Side-chain changes in an antibody Fv against a bacterial DUF3850 protein

The target is a bacterial DUF3850 domain-containing protein, and the sequence used may be a single domain of it.

Target sequence: MNHELKIWPQYFARVKDGTKTFEIRNNDRGFQMGDTVLLKEYVPTQVGEPGHYTGEYLARKVGYVYRAEGNSVVFSLMPLDWRVNE

Starting Fv: VH: QVQLVQSGAEVKKPGSSVKVSCKASGGSFSRYAISWVRQAPGQGLEWMGGIFLDFGTTNYAQKFQGRVTITADESTSTAYMELSSLRSEDTAVYYCARIGPGNDDDEDYVVEGFSIWGQGTTVTVSS VL: QSALTQPASVSASPGQSITISCTGTSSDMDEDYDLSWYQQHPGKAPKLLIFDANQRPSGVSHRFSGSKSGNTASLTISGLQAEDEADYYCASGGLTVPTVFGTGTKVTVL

Predicted starting complex, target first:
């Protein structure tokens, strides 16, 4: 399954440089191992300025999925060419 | 400046297949998606599927899953949609459309949505 | 199959304002998806009017504005003109996820 998620610039930068290797999200999307996630850099709404996309994005595979309390999930971000059970 | 030019009209018999091409000119393929949208006579717009050109990732509307195949050739900047097992209900105008930058060069904003459309390809399925 | 719900038709006199609604499920109207509006004149390809719920591309009149709240989006046309007589569609989707179009609204200028 493919997912698309907005991600704020400060977190996008950390995923891009490899220091942030995970995401925390609500599991209302049904994230599963092997799914594809497109992370789209999005500047959130500010006073006097509506939110907008920057045009930058990163694609990743959902790796290990940890189910947290409150219907939240933490999942690792794998390279797009990563294959489940390899 | 970016244009999408589609292949010409087709007349097909039920049970056959059609393959429509959509050639992009004047722009980059690296960060865009190409979608196929059809419109039967007197009816609304219906999304069929799309391909994200940067990764070649495809996605299809459930209604067309198993009958539609969307591909792209990056070397020629051309996307293709093939619809098999044609029926009279598949008579429609078929559009390709691209998600990409609009006419605004503001560095804080990128145009999303289908900003560029092909001219449409009429496919007629008759017995 | 599933489509975003729009009124079938809306009409008003020149100079008036109209609003077209677009409603879907929470999955269709996901906050991370791009909500867009299109204008289509007979025999022509659709034209993008609004993206990301409320943004206008260059060259689109300021008479067009959009908003989204929960599972409902709205397109407002102010100062209605004869050339605004067309079909209007909303859509929700993205680069790699399915796009869902609305059922379409015919706007008539009286």
């Amino acid at each position: 399954m493919n997912h698309e998620l907005k991600i704020w610039p400060q977190y996008f930068a950390r995923v891009k440089d490899g220091t942030k290797t995970f995401e925390i999200r609500n599991n209302d999307r049904g994230f599963q191992m092997g799914d594809t996630v497109l992370l789209k850099e999005y500047v959130p709404t500010q006073v006097g300025e509506p939110g907008h996309y920057t045009g930058e994005y990163l694609a990743r595979k959902v790796g290990y999925v940890y189910r947290a309390e409150g219907n939240s999930v933490v999942f690792s971000l794998m390279p797009l060419d990563w294959r489940v059970n390899e | 400046q970016v244009q999408l030019v589609q292949s010409g009209a087709e007349v097909k018999k039920p049970g056959s297949s059609v393959k429509v091409s959509c050639k992009a000119s004047g722009g980059s393929f690296s960060r865009y998606a190409i979608s196929w949208v059809r419109q039967a006579p007197g009816q609304g717009l219906e999304w069929m599927g799309g391909i994200f050109l940067d990764f070649g990732t495809t996605n299809y509307a459930q209604k067309f899953q198993g009958r539609v195949t969307i591909t792209a050739d990056e070397s020629t900047s051309t996307a293709y949609m093939e619809l098999s097992s044609l029926r009279s209900e598949d008579t429609a105008v078929y559009y390709c459309a691209r998600i990409g930058p609009g006419n605004d060069d503001d560095e804080d904003y990128v145009v999303e949505g289908f900003s560029i459309w092909g001219q449409g390809t009429t496919v007629t399925v008759s017995s | 199959q599933s489509a975003l719900t729009q009124p079938a038709s809306v009409s008003a006199s020149p100079g008036q304002s109209i609003t077209i609604s677009c409603t879907g499920t929470s999955s269709d109207m996901d906050e991370d998806y791009d909500l867009s509006w299109y204008q289509q004149h007979p025999g022509k390809a659709p034209k993008l009017l609004i993206f990301d719920a409320n943004q206008r591309p260059s060259g689109v009149s300021h008479r067009f504005s959009g908003s989204k709240s929960g599972n409902t989006a709205s397109l407002t046309i102010s100062g209605l003109q004869a050339e605004d007589e067309a079909d209007y569609y909303c859509a929700s989707g993205g680069l790699t996820v399915p796009t869902v179009f609305g059922t379409g609204t015919k706007v008539t200028v009286l």

The site spans the target's N-terminal strand (Asn2 to Lys6), strand residues including Leu38, Lys40, Tyr42 and Tyr57, and loops bearing Arg29 and Glu49 to Gly55. Fv residues are marked VH or VL and numbered sequentially along each chain. All structures and binding effects here are computational predictions, not measurements. Each mutant is made from, and compared with, the best design so far, called the working design.

Mutant 1. On the matter of VH T58R, VH N59S and VL D30K, predicted binding suffers badly. VH Thr58 and Asn59 only graze target Asn2, whereas VL Asp30 in CDR-L1 forms a salt bridge with target Arg29. The mutant cannot be placed reliably on the target. Lysine facing arginine is a plausible cause, though the changes are not tested separately.

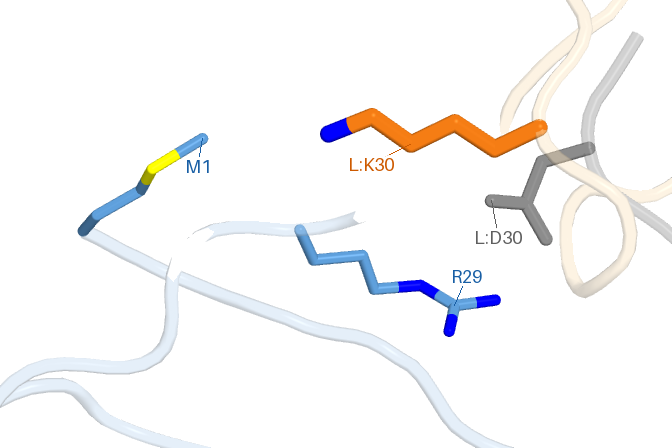
VL D30K near target Met1 and Arg29, with the old side chain gray, the new one orange and target residues blue. Only one of the repeated predictions is pictured each time, with dashes for its possible hydrogen bonds; a bond that most other predictions lack is treated as absent in the text.

Mutant 2. A quick pass on VL D30W, D32Y and D52L suggests greatly weakened predicted binding. VL Asp30 and Asp32 both pair with target Arg29, Asp32 also hydrogen-bonds to the backbone of target Lys6, and VL Asp52 in CDR-L2 hydrogen-bonds to target Tyr42. No dependable complex emerges. Trading these small acids for bulky neutral groups probably removes the charge match to a basic patch.

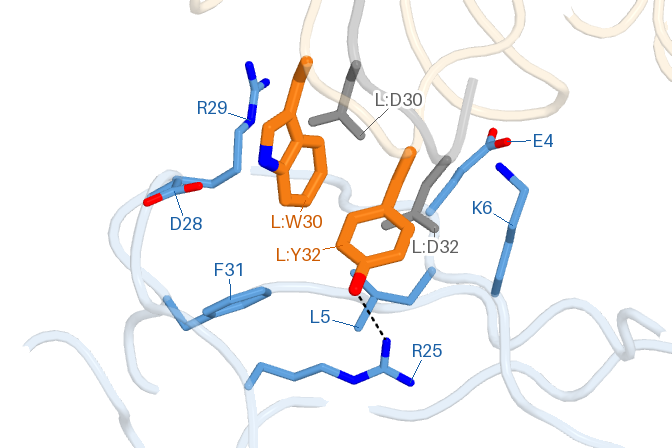
VL D32Y and D30W among target Lys6, Arg25, Asp28 and Arg29.

Mutant 3. For VL T96R, the model expects binding to fall sharply. VL Thr96 in CDR-L3 hydrogen-bonds through its backbone to target Asn2 and Glu4, and through its hydroxyl to Glu4. Arginine could in principle pair with that glutamate, yet the binding mode becomes uncertain. A long, charged side chain may not fit where the chains run so close.

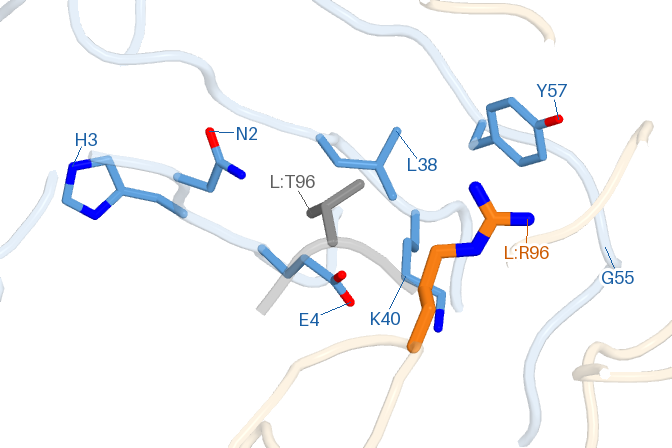
VL T96R, overlaid on the earlier design's pose, near target Asn2, Glu4 and Leu38.

Mutant 4. Flagging VL D52E: probably looser than the working design in the model. Glutamate still rests against target Tyr53 but loses the hydrogen bond to Tyr42, and VH Val110 comes off target Thr54. The charge is unchanged, so the extra methylene seems to misplace the carboxylate.

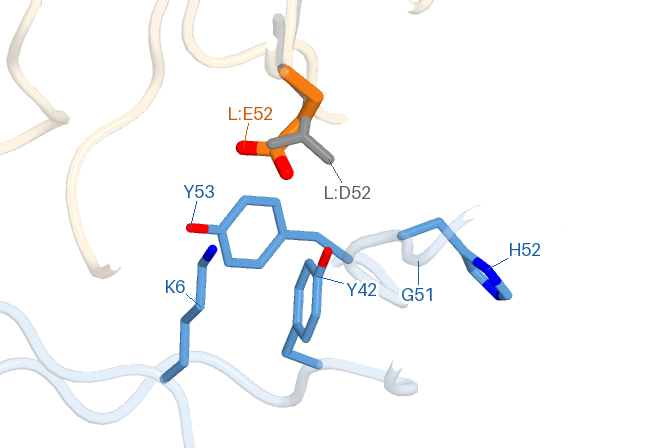
VL D52E beside target Lys6, Tyr42 and Tyr53.

Mutant 5. With VH F52G, VH D108W and VL T96K, predicted binding suffers heavily. VH Phe52 in CDR-H2 covers target Leu38 and Tyr57, while VH Asp108 has no lasting contact. The model settles on no clear arrangement. Glycine strips away a hydrophobic surface, and lysine repeats the long positive side chain of mutant 3, so either could be responsible.

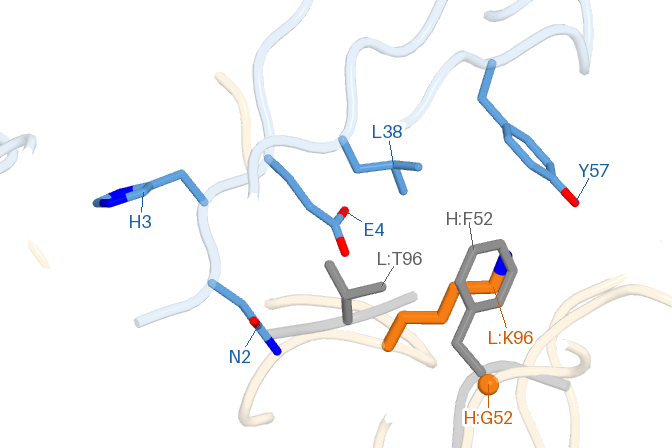
VL T96K and VH F52G, overlaid on the earlier design's pose, near target Glu4, Leu38 and Tyr57.

Mutant 6. A first look at VH F55L says it helps predicted binding. The CDR-H2 phenylalanine lies against target Leu38, Tyr57, Ala59 and Leu80. Leucine keeps only Ala59, while VH Val110 gains packing on target Tyr53. These contacts do not readily explain the gain, though a smaller hydrophobic group may let neighbouring loops settle better. This becomes the working design.

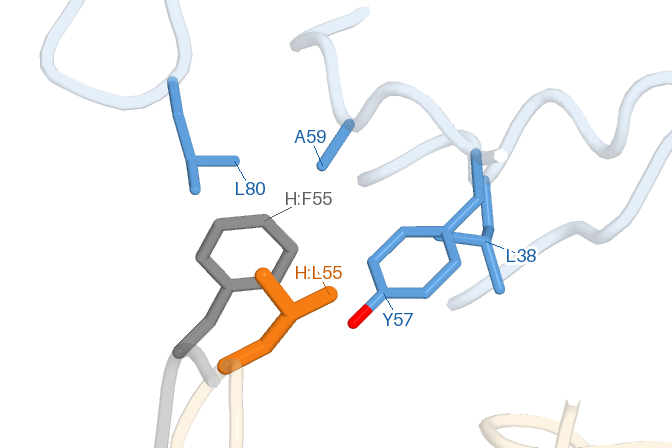
VH F55L against target Leu38, Tyr57, Ala59 and Leu80.

Mutant 7. For VL Y33N, D52E and V97Y, the model expects binding to drop steeply. VL position 33 is peripheral before and after. In the working design VL Asp52 bonds to both target Lys6 and Tyr42, and glutamate reaches neither. VL Tyr97 adds a hydrogen bond to target Arg29 but gives up valine's packing on Asn2. VL Asp30 also ends up near the like-charged target Asp28. D52E is already unfavourable alone, and the larger ring may add to the damage by shifting the light-chain loops.

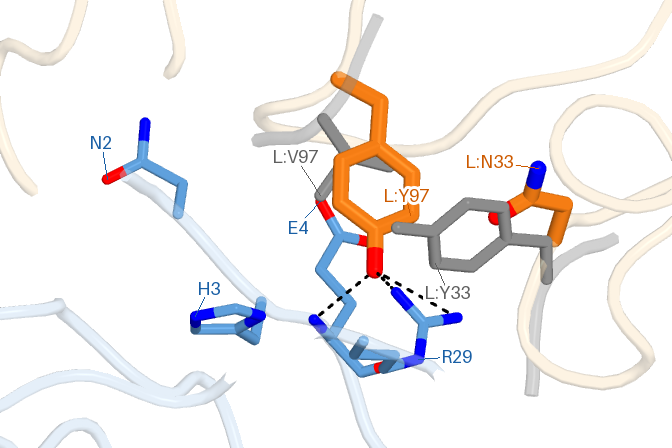
VL V97Y and Y33N near target Asn2, His3, Glu4 and Arg29.

Mutant 8. Flagging VH R31K, VH L55F and VL Q55R: predicted to be looser than the working design. VH Arg31 in CDR-H1 hydrogen-bonds to the backbone of target Gly55 and lies on Tyr57, which lysine merely brushes. VL Arg55 loses glutamine's packing on target Pro50. VH Phe55 regains target Leu38 and Leu80, but CDR-H3 loses contact with target His52, Gly55 and Tyr57. Undoing mutant 6 probably accounts for some of the decline.

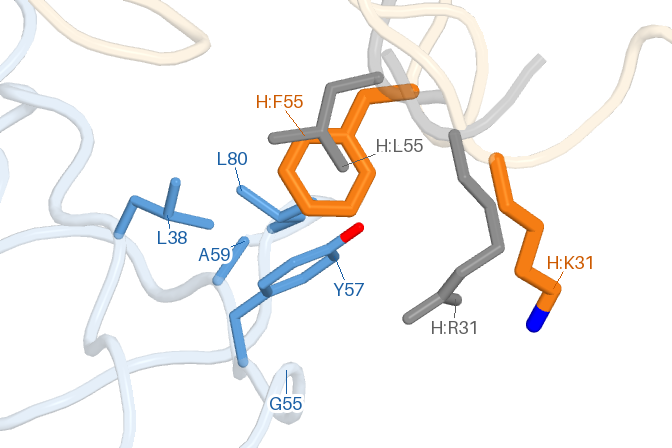
VH L55F and R31K near target Leu38, Gly55, Tyr57, Ala59 and Leu80.

Mutant 9. On the matter of VH R31V, VH Y109F and VL D32L, computed binding is far weaker. Each removes a polar group in use: VH Arg31 bonds to target Gly55, VH Tyr109 to target Glu49, and VL Asp32 to target Arg25 and Arg29. No trustworthy complex results. The well-connected aspartate may be the costliest loss, but it is not isolated here.

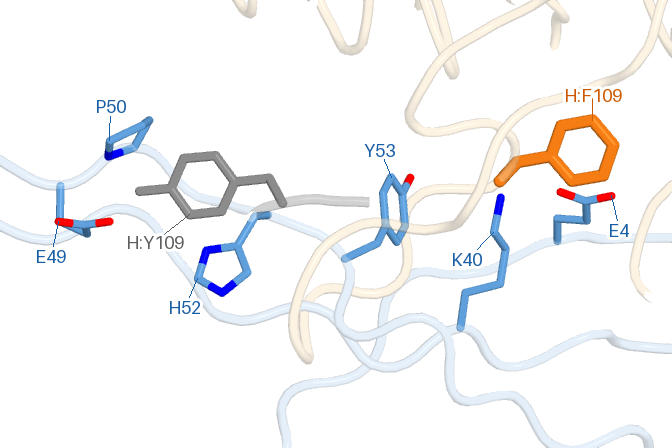
VH Y109F, overlaid on the earlier design's pose, near target Glu49, Pro50 and His52.

Mutant 10. A quick pass on VH L55I, VL D52F and VL V97A points to much poorer predicted binding. The mutant's position on the target is unresolved. Phenylalanine cannot replace VL Asp52's bonds to target Lys6 and Tyr42, and alanine offers less surface than valine to target Asn2, His3 and Glu4. The effect of isoleucine near target Ala59 cannot be separated out.

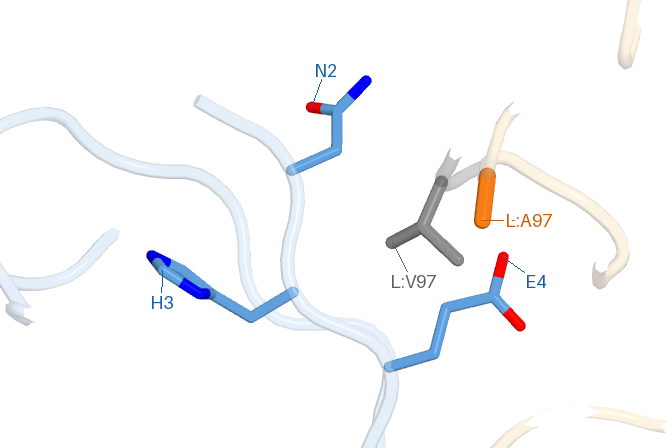
VL V97A beside target Asn2, His3 and Glu4.

Mutant 11. For VH D54M, the model expects binding to fall. VH Asp54 in CDR-H2 sits against target Tyr57 and hydrogen-bonds to it, whereas methionine makes no stable contact. VH Glu112 and VL Leu95 pick up contacts with Tyr57, apparently without compensating. A short hydrogen-bond acceptor seems to suit this spot.

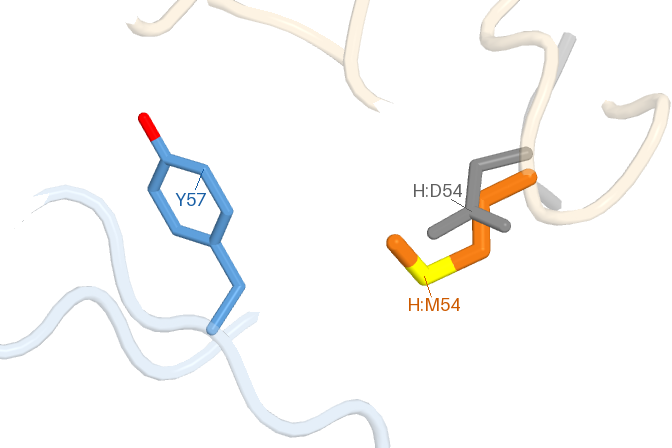
VH D54M next to target Tyr57.

Mutant 12. Flagging VL T96I: likely tighter than the working design, by prediction. Isoleucine gives up the hydroxyl bond to target Glu4, keeps the backbone bonds to Asn2 and Glu4, and adds packing on Glu4 and Leu38. It is beta-branched like threonine, so it plausibly preserves the extended backbone while covering more nonpolar surface. The change is carried forward.

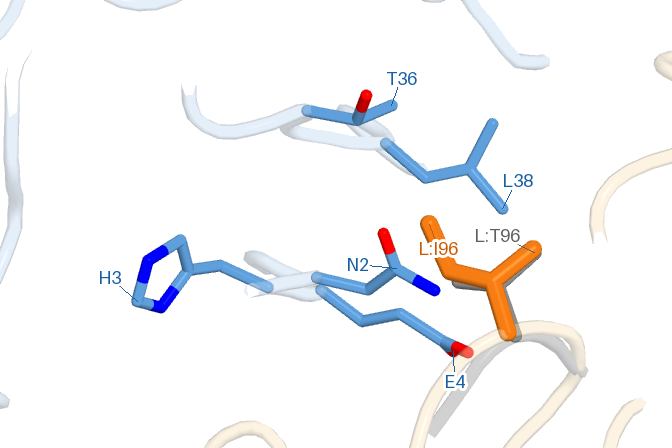
VL T96I among target Asn2, Glu4, Thr36 and Leu38.

Mutant 13. With VH R31K, VH L55F and VL Y33L, predicted binding suffers. VH position 31 and VL position 33 make only glancing contact before and after. VH Phe55 spreads over target Leu38 and Tyr57 as well as Ala59, while VL Asp52 loses its packing on target Tyr53. Given mutant 6, the restored ring is the likeliest cause.

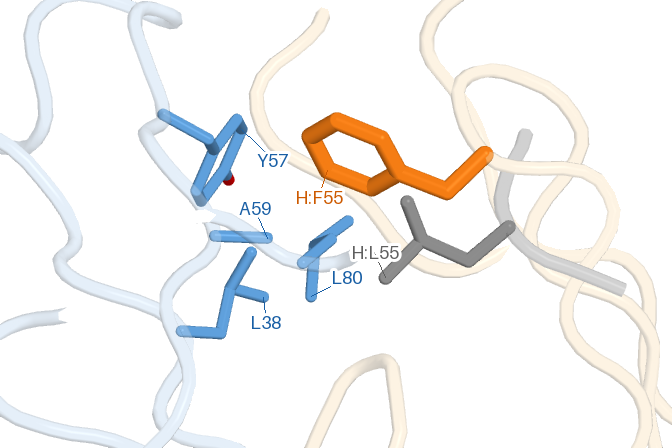
VH L55F against target Leu38, Tyr57, Ala59 and Leu80.

Mutant 14. Taken alone, VH R31K seems binding-neutral in the model. Arginine only skims target Gly55, Glu56 and Tyr57 in this working design, so little is lost when lysine drifts clear. This argues against R31K as the cause in mutant 13. Arginine stays.

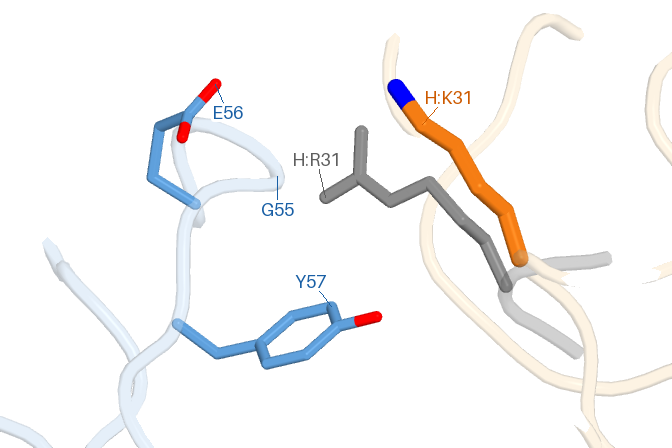
VH R31K near target Gly55, Glu56 and Tyr57.

Mutant 15. For VH G56D, VL Y33L and VL Q55R, the model expects binding to rise. VH position 56 stays off the target, and VL Leu33 only grazes target Glu4. VL Arg55 in CDR-L2 turns a faint contact into packing on target Pro50 and a hydrogen bond to the backbone of Gly51. Elsewhere VL Asp32 gains packing on target Lys6, while VH Phe52 leaves target Leu38. Arginine's reach may help, but it forms no such bond in mutant 8, so credit stays with the set. All three changes are kept.

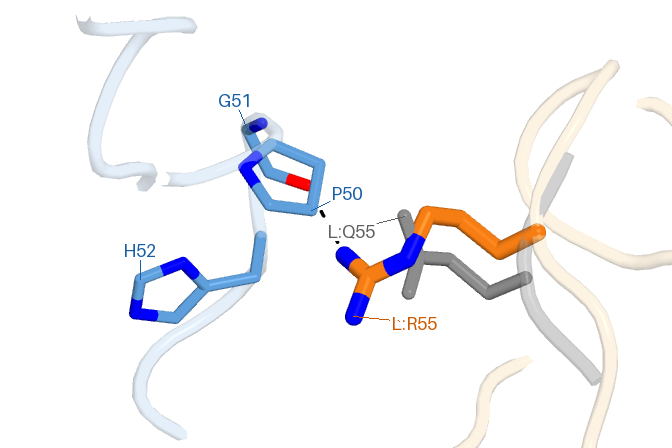
VL Q55R beside target Pro50, Gly51 and His52.

Mutant 16. Flagging VH L53P, I99K and E112Y: probably tighter than the working design in the model. VH positions 53 and 99 have no persistent target contact before or after. In CDR-H3, VH Tyr112 replaces a salt bridge to target Lys40 with packing against that lysine, and keeps the contact with Tyr53. VL Asp32 gains a backbone hydrogen bond to target Lys40, while VL Asp52 loses its bond to Tyr42. The ring may suit the lysine's aliphatic stem, although the other changes could act through loop shape. All three enter the working design.

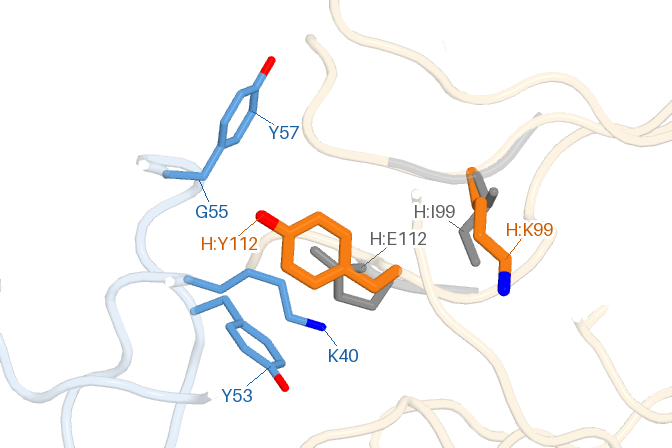
VH E112Y and I99K near target Lys40, Tyr53, Gly55 and Tyr57.

Mutant 17. On the matter of VH R31N, VL L95K and VL I96L, predicted binding suffers severely. VH Arg31 again bonds to target Gly55 and lies on Tyr57 in the working design, and asparagine keeps only a faint touch on Tyr57. VL Lys95 retains leucine's contacts but puts a charge beside target Leu38. VL Leu96 loses the backbone bond to target Asn2 and the packing on Glu4. Loss of beta-branching may loosen the strand pairing, but any of the changes could contribute.

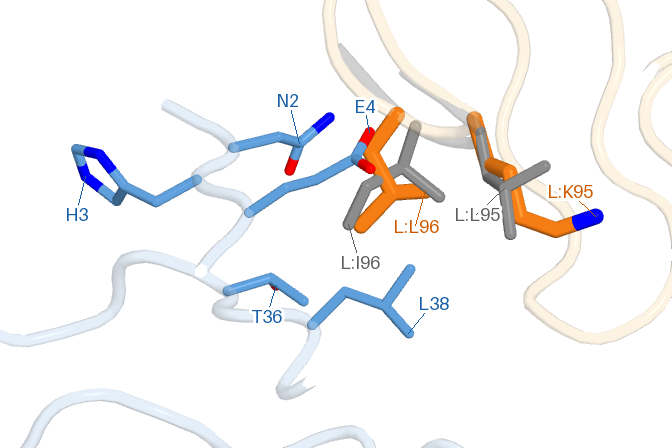
VL I96L and L95K near target Asn2, Glu4, Thr36 and Leu38.

The best design overall is mutant 16, with a confidently modelled interface and far better predicted binding than the start. It carries VH L53P, F55L, G56D, I99K and E112Y, and VL Y33L, Q55R and T96I.

Final Fv: VH: QVQLVQSGAEVKKPGSSVKVSCKASGGSFSRYAISWVRQAPGQGLEWMGGIFPDLDTTNYAQKFQGRVTITADESTSTAYMELSSLRSEDTAVYYCARKGPGNDDDEDYVVYGFSIWGQGTTVTVSS VL: QSALTQPASVSASPGQSITISCTGTSSDMDEDLDLSWYQQHPGKAPKLLIFDANRRPSGVSHRFSGSKSGNTASLTISGLQAEDEADYYCASGGLIVPTVFGTGTKVTVL

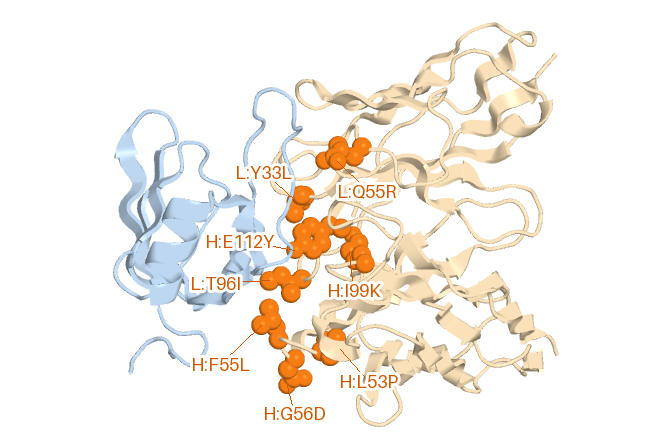
The final complex, with the target pale blue, the Fv pale orange and side chains that differ from the start as orange spheres.

The predictions favor a CDR-L3 that runs along target Asn2 to Glu4, with leucine at VL 95, isoleucine at VL 96 and valine at VL 97. They favor aspartates at VL 30, 32 and 52, facing target Arg29, Arg25 and Lys6. Around target Tyr57 and Ala59, they favor VH Phe52, the hydrogen-bonding VH Asp54 and leucine at VH 55. VH Tyr109 and Val110 hold the target loop from Glu49 to Gly55. VH Tyr112 against target Lys40 and VL Arg55 against that loop are supported only as parts of combined changes.

The predictions argue against long positive side chains at VL 96, glutamate at VL 52, methionine at VH 54 and phenylalanine at VH 55. Every mutant that replaces one of the light-chain aspartates at 30, 32 or 52 also fares worse, so those acids are best left in place.